Side-chain changes in a minibinder against an MjaI family restriction endonuclease

The target is an MjaI family restriction endonuclease, or possibly one domain of it.

Target sequence: MIRRTFDGYQTERKTIYEQLQKILGVEIKPAPDEWDRVYNVDFYIEVNNKFIGIQIKPSTFEHAPDYERKWREIYKESHKKFTENFGGRVFIILSVKKDNKKEILNKEVIEEIRKEIEFLKKNL

The starting minibinder, 63 residues long: NNRSPAERAAALAQFRADIAELGGMYYYVKAKFDAGEVDEEDFEEFVQSLVEMREELIKQLLQ

Backbone model:
Amino acid sequence: MIRRTFDGYQTERKTIYEQLQKILGVEIKPAPDEWDRVYNVDFYIEVNNKFIGIQIKPSTFEHAPDYERKWREIYKESHKKFTENFGGRVFIILSVKKDNKKEILNKEVIEEIRKEIEFLKKNL
Amino acid sequence: NNRSPAERAAALAQFRADIAELGGMYYYVKAKFDAGEVDEEDFEEFVQSLVEMREELIKQLLQ
Repeated sequence: MIRRTFDGYQTERKTIYEQLQKILGVEIKPAPDEWDRVYNVDFYIEVNNKFIGIQIKPSTFEHAPDYERKWREIYKESHKKFTENFGGRVFIILSVKKDNKKEILNKEVIEEIRKEIEFLKKNL
Repeated sequence: NNRSPAERAAALAQFRADIAELGGMYYYVKAKFDAGEVDEEDFEEFVQSLVEMREELIKQLLQ
């Protein structure tokens, strides 16, 4: 939209993207357009020629479990197809604004991603 | 496509239920916005996310 700048959009995704990269200690890359449009994957992590997908969705602190459940239901089939074609799970990251900064709300997903990375490293 | 009439009716009913649920989510966040508990940028971002979910539901219904 005219009032929403390209810089604002990039800043939001860059904040979450950089947080995940720092915490996980791995390179996270933006998804190609096809992965975004077909599989609803915003970012990915490559592990041994397999790909973990990441989708970032906004949330509020009070409604986060309902949003996560609904978003999982809606995107389940496209994420399943991603896994079938590219080998890794797709994880949904809930983004919230706290103290004028975007942060990850469902922090337990970070350890789930770490476990998936280790699983894919070991199961060549 | 390959759906039976009963399967198509069930898909439409599920679509209507899903849209109603998105509507509930919208009004919950709108009440927070009207109360000043959510700023305009966050409200607009959240509403855009609901629009995207509706578009995905429409895509799935039309398969």

The target site includes a loop from Thr60 to Asp66 and a helical stretch where hydrophobic Tyr67, Trp71, Ile74 and Tyr75 lie beside basic Arg69 and Lys70. Nearby strands supply Lys57, Pro58, Lys97 and Lys102. The binder meets this surface with two helices and their connecting loop.

Every structure and every effect on binding described here comes from computation, not experiment. Each mutant is made from the best design so far, called the parent sequence, and compared with it.

1. The first mutant combines D18E, L22R and M25F in helix 1 with E56A in helix 2. Binder Asp18 forms a salt bridge with target Lys70, which Leu22 grazes; Met25 rests on target Asp66, Tyr67 and Lys70, and Glu56 on target Ile74 and Tyr75. The predicted outcome is a large loss of binding. No reliable bound structure emerges, though arginine near target Lys70 could be repelled.

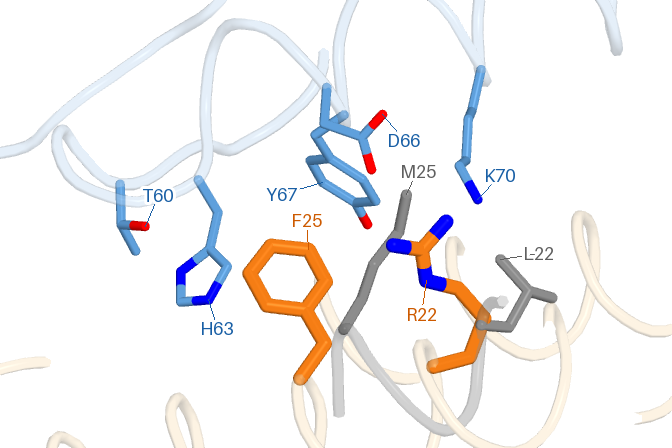
M25F and L22R beside target Asp66, Tyr67 and Lys70, with old side chains gray, new ones orange and target residues blue. Dashes in these pictures mark polar contacts in a single prediction; some don't hold up in repeat predictions, and the text doesn't count them.

2. Next come L22Y, E41Q, K59F and Q60F. Binder Leu22 and Lys59 brush target Lys70 and Arg37 respectively, Glu41 pairs with target Lys97, and Gln60 hydrogen-bonds to the target backbone at Ile74. Under these changes, the interface is expected to become much weaker. The binder cannot be placed with confidence; giving up two polar links while adding three rings may be responsible.

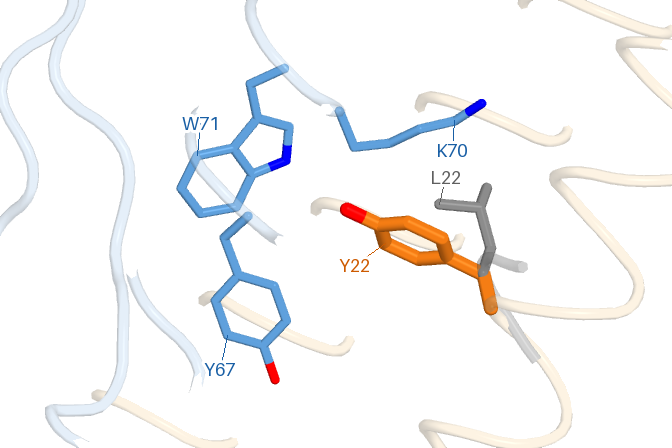
L22Y, laid onto the parent's pose, near target Tyr67, Lys70 and Trp71.

3. This mutant carries L22E, E52W and E56L. Binder Leu22 just reaches target Lys70, Glu52 makes a salt bridge with target Lys57, and Glu56 lies against target Ile74 and Tyr75. Modeling suggests that the binder loses affinity. Its new contacts are uncertain, but tryptophan cannot keep the charge pair with target Lys57, which may contribute.

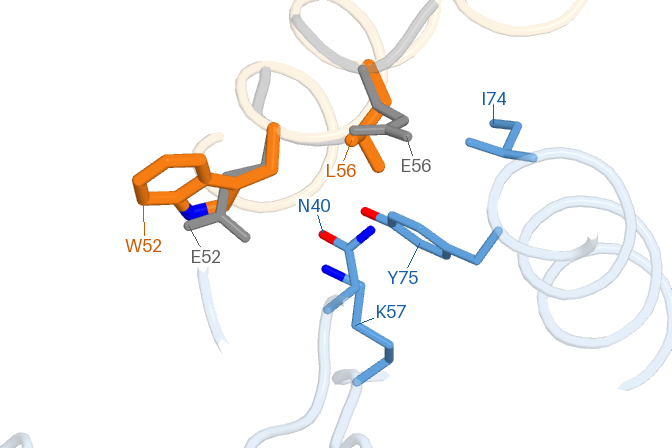
E52W and E56L, laid onto the parent's pose, near target Lys57, Ile74 and Tyr75.

4. The single change M53Y replaces a helix 2 methionine nestled against target Trp71, Ile74 and Tyr75. Introduce it and what you get is a predicted decline in binding. There is no dependable bound model, but this hydrophobic patch probably accommodates a flexible chain better than a rigid, hydroxyl-bearing ring.

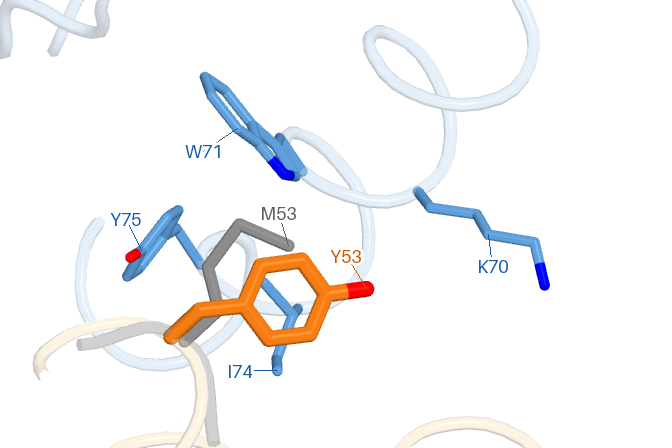
M53Y among target Lys70, Trp71, Ile74 and Tyr75.

5. Now consider A20E, D42E and E56Q. Binder Ala20 has no lasting target contact, Asp42 pairs with target Lys97 and Lys102, and Glu56 covers target Ile74 and Tyr75. Computed affinity stands above that of the parent sequence, so all three are carried forward. Binder Glu42 touches target Lys97 without either salt bridge, Gln56 keeps its packing, and Glu52 now meets target Trp71 and hydrogen-bonds to Tyr75. Binder Met25 leaves target Asp66. A neutral amide may suit the hydrophobic patch better than a carboxylate, though no change is tested alone.

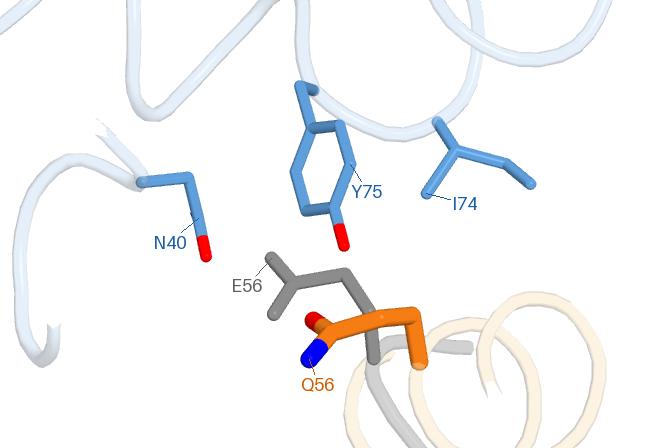
E56Q beside target Asn40, Ile74 and Tyr75.

6. E21R, E41R, E44D and Q48R arrive together. Binder Glu21 pairs with target Arg69 and Lys70, and Glu41 with target Lys97; Glu44 has no steady partner, and Gln48 skims target Arg3. In the prediction, the changes seem to hurt badly. No trustworthy complex results, plausibly because two charge reversals turn attraction into repulsion.

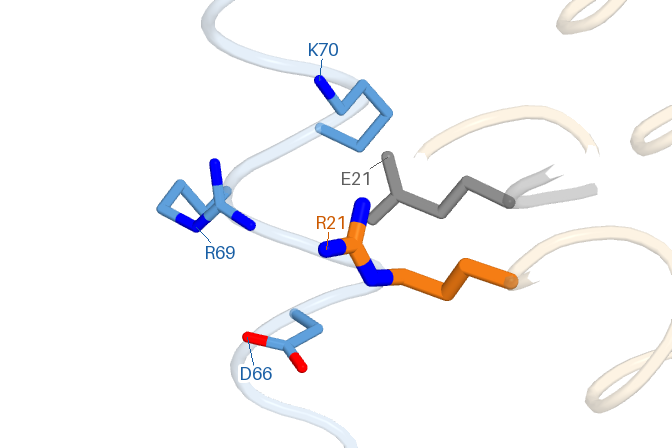
E21R beside target Asp66, Arg69 and Lys70.

7. The next changes are Y28T, E45M and Q56Y. Binder Tyr28 leans on target His63, and Gln56 on target Ile74 and Tyr75. Binder Glu45 touches target Pro58 and pairs with Lys102, close to the like-charged Glu12. The computed outcome is a large loss of binding. Thr28 hardly reaches target His63, Met45 contacts target Glu12 and Pro58, and Tyr56 adds target Ser78. The salt bridge disappears, as do hydrogen bonds from binder Glu52 and Gln60, and the extra packing apparently cannot compensate.

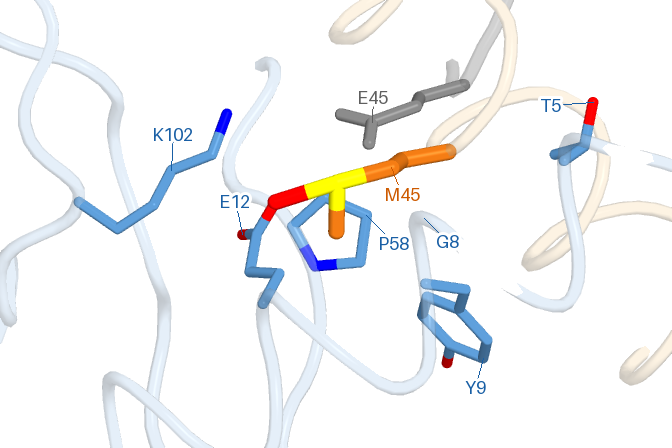
E45M among target Glu12, Pro58 and Lys102.

8. E21D, K32R and E52D each preserve charge. Binder Glu21 bridges target Arg69 and Lys70, Lys32 grazes target Glu62, and Glu52 engages target Lys57, Trp71 and Tyr75. The modeled interface becomes far weaker. Asp21 retains only target Lys70, Asp52 only target Lys57, and Arg32 has no stable contact. The shorter acids each lose partners, suggesting that reach matters as well as charge.

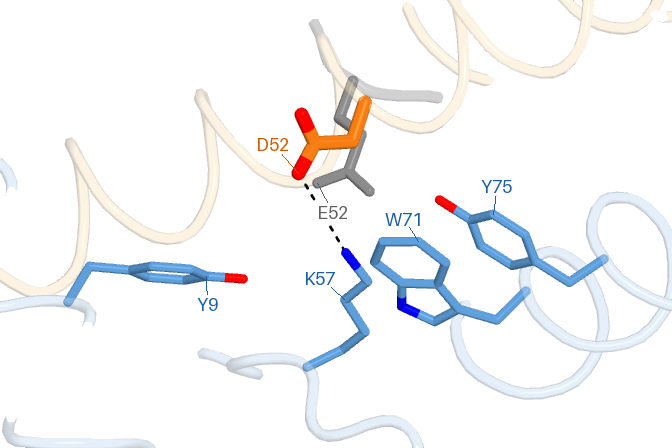
E52D beside target Lys57, Trp71 and Tyr75.

9. This mutant brings Y28Q, E41Y, S49A and M53F. Binder Tyr28 contacts target His63, Glu41 pairs with target Lys97, Ser49 hydrogen-bonds to target Tyr67, and Met53 sits among target Tyr67, Lys70, Trp71 and Ile74. Modeling suggests a steep drop in affinity. With no convincing placement the cause stays open, but alanine removes a hydrogen-bonding hydroxyl, and a ring at binder position 53 may again fit poorly.

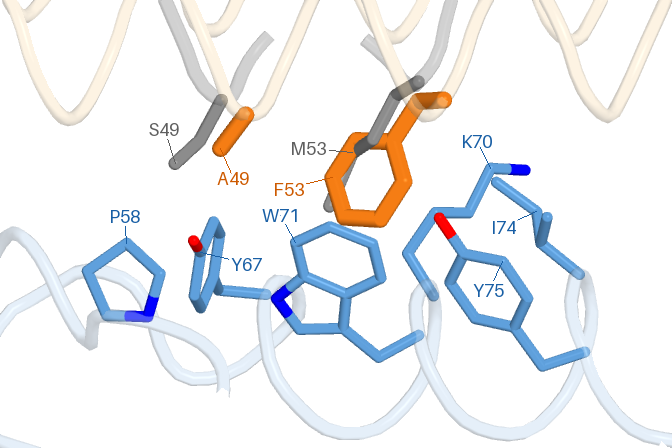
M53F and S49A near target Tyr67, Trp71 and Ile74.

10. D18K, L22R and E42Q alter binder Asp18, which pairs with target Lys70, Leu22, which now rests against that lysine, and Glu42, which touches target Lys97. Introduce them and you get a sharp decline in predicted binding. The bound arrangement is unresolved; two new positive charges around target Lys70 are a likely obstacle.

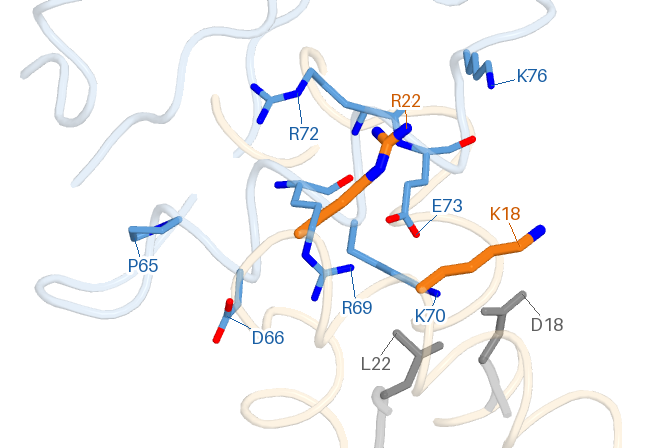
L22R and D18K, laid onto the parent's pose, near target Arg69, Lys70 and Glu73.

11. Next are A6E, E37K, E40Q and Q48R. Binder Ala6, Glu37 and Glu40 lack steady target contacts, and Gln48 only brushes target Arg3. Predicted affinity stands above that of the parent sequence, and all four are kept. Only Lys37, in the binder's loop, gains a contact, settling against target Glu62. Swapping an acid for a base beside that carboxylate plausibly helps, although the credit cannot be separated.

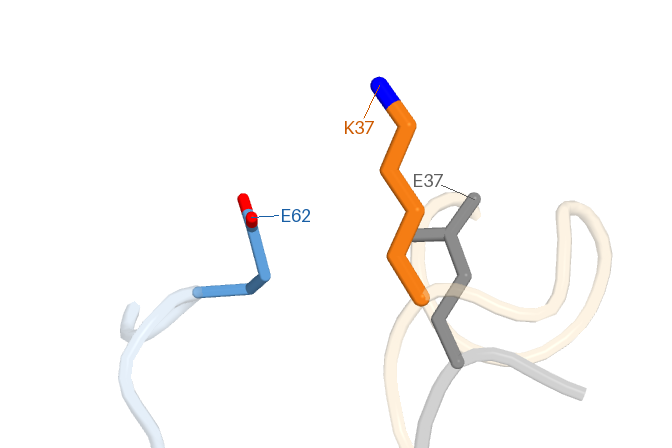
E37K beside target Glu62.

12. K32Y, E42Y, E45Q and M53Q span both helices. Binder Lys32 touches target Glu62, Glu42 touches target Lys97, Glu45 pairs with target Lys102, and Met53 occupies the hydrophobic patch. These changes seem to hurt computed binding greatly. No reliable structure shows why, but the losses of complementary charges and of a central nonpolar side chain could both count.

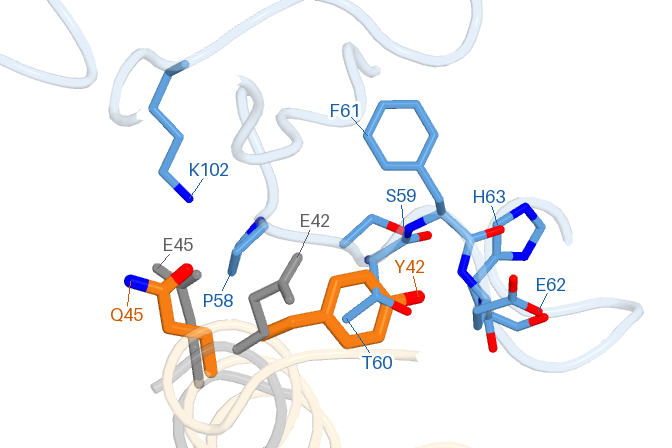
E45Q and E42Y, laid onto the parent's pose, near target Pro58, His63 and Lys102.

13. E42Y alone replaces the helix 2 glutamate lying against target Lys97. The predicted outcome is a large loss of binding. The tyrosine meets target Thr60 and His63, while binder Met25 and Tyr28 lose target Ala64, and binder Val29 loses target His63. The ring probably disturbs the fit between helix 1 and the target loop.

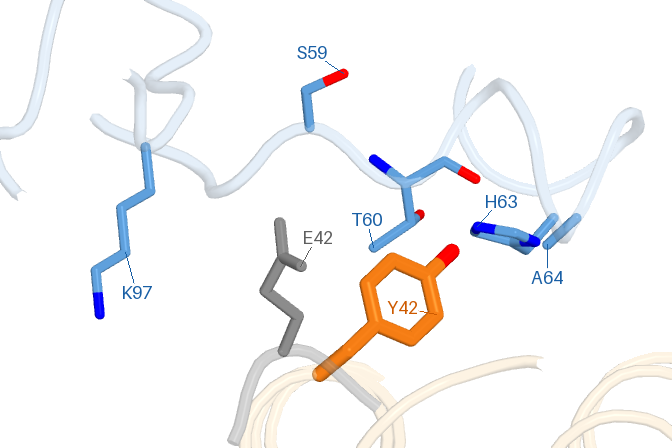
E42Y among target Thr60, His63, Ala64 and Lys97.

14. I19M changes a helix 1 isoleucine with no persistent target contact. Under this change, the interface is expected to become neither appreciably stronger nor weaker, and the parent sequence stays. Binder Leu57 gains contact with target Ile74, but the methionine itself finds no partner, which probably explains the indifference.

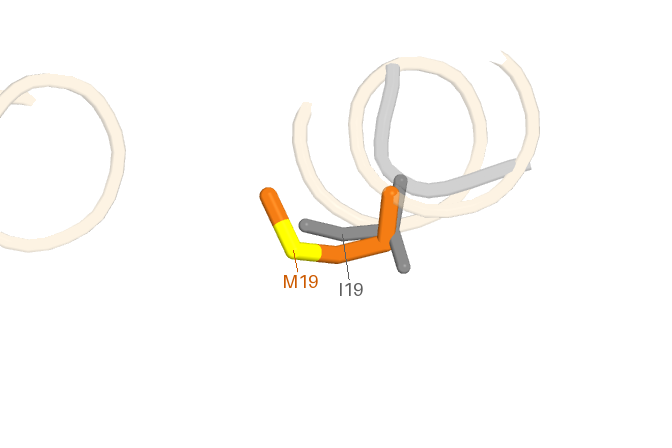
I19M, with no target residue near enough to draw.

15. G24R replaces a helix 1 glycine that makes no steady contact with the target. Modeling suggests that the binder gains affinity, and the change is carried forward. The arginine has no stable partner either, binder Glu42 leaves target Lys97, and binder Glu21 approaches the like-charged target Glu73. These contacts do not explain the gain; replacing flexible glycine might steady the helix.

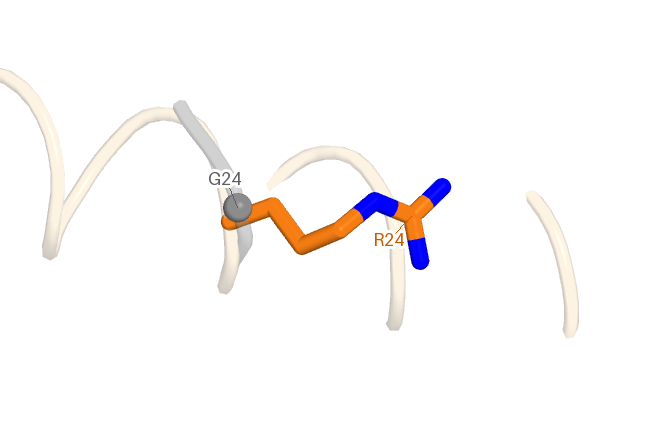
G24R, with no target residue near enough to draw.

16. This mutant combines M25F, K37E, E52D and Q56E. Binder Met25 rests on target Ala64 and Tyr67, Lys37 on target Glu62, and Gln56 on target Ile74 and Tyr75, while Glu52 engages target Lys57, Trp71 and Tyr75. Make these changes and you get a large decline in predicted binding. Phe25 contacts target Asp66, Tyr67 and Lys70, and Glu56 adds a hydrogen bond to target Asn40. However, Asp52 keeps only target Lys57, and binder positions 32 and 37 both lose target Glu62, losses that may outweigh the additions.

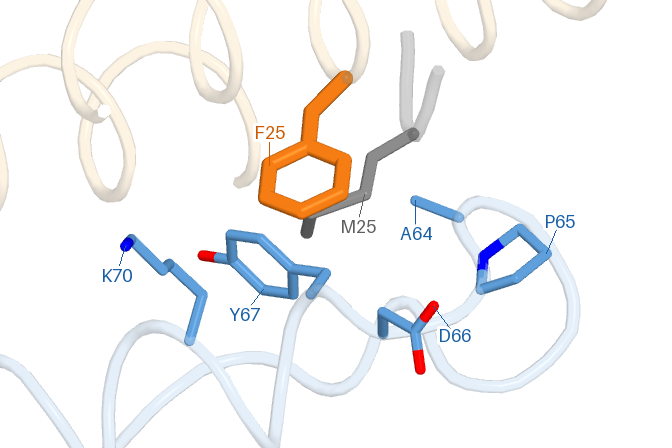
M25F beside target Ala64, Asp66, Tyr67 and Lys70.

The best design is mutant 15, predicted to bind far better than the start and with a confidently modeled interface. It carries A6E, A20E, G24R, E37K, E40Q, D42E, Q48R and E56Q.

Final sequence: NNRSPEERAAALAQFRADIEELGRMYYYVKAKFDAGKVDQEEFEEFVRSLVEMREQLIKQLLQ

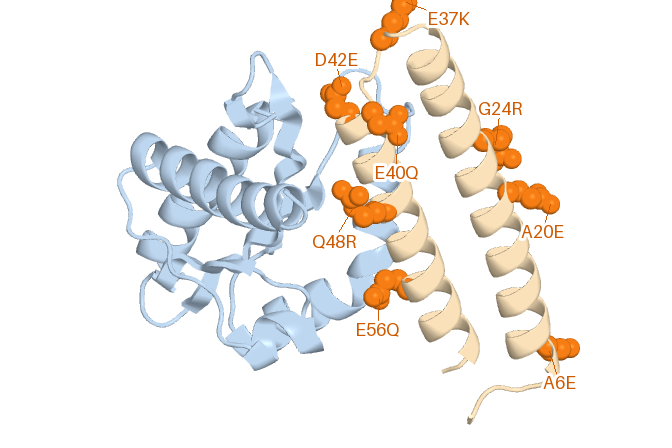
The final complex, with the target pale blue, the binder pale orange and side chains that differ from the start as orange spheres.

For this target, the predictions favor a flexible nonpolar residue, binder Met53, against target Tyr67, Trp71 and Ile74. Around it they keep binder Phe46 for packing, Ser49 and Gln60 for hydrogen bonds, and neutral Gln56 over target Ile74 and Tyr75. Binder Met25, Tyr28 and Val29 supply hydrophobic cover for the target loop at His63 and Ala64.

At the rim, they favor complementary charges with enough reach: binder Asp18 and Glu21 for target Lys70, Glu21 also for target Arg69, Glu41 for target Lys97, Glu45 for target Lys102, Glu52 for target Lys57, and Lys32 and Lys37 beside target Glu62. Away from direct contact, arginine is preferred to glycine at binder position 24.

The clearest thing to avoid is tyrosine at binder position 42 or 53, each disfavored on its own. Combined changes also argue, less directly, against shortening binder Glu21 or Glu52 and against pointing positive charges at the target's basic residues.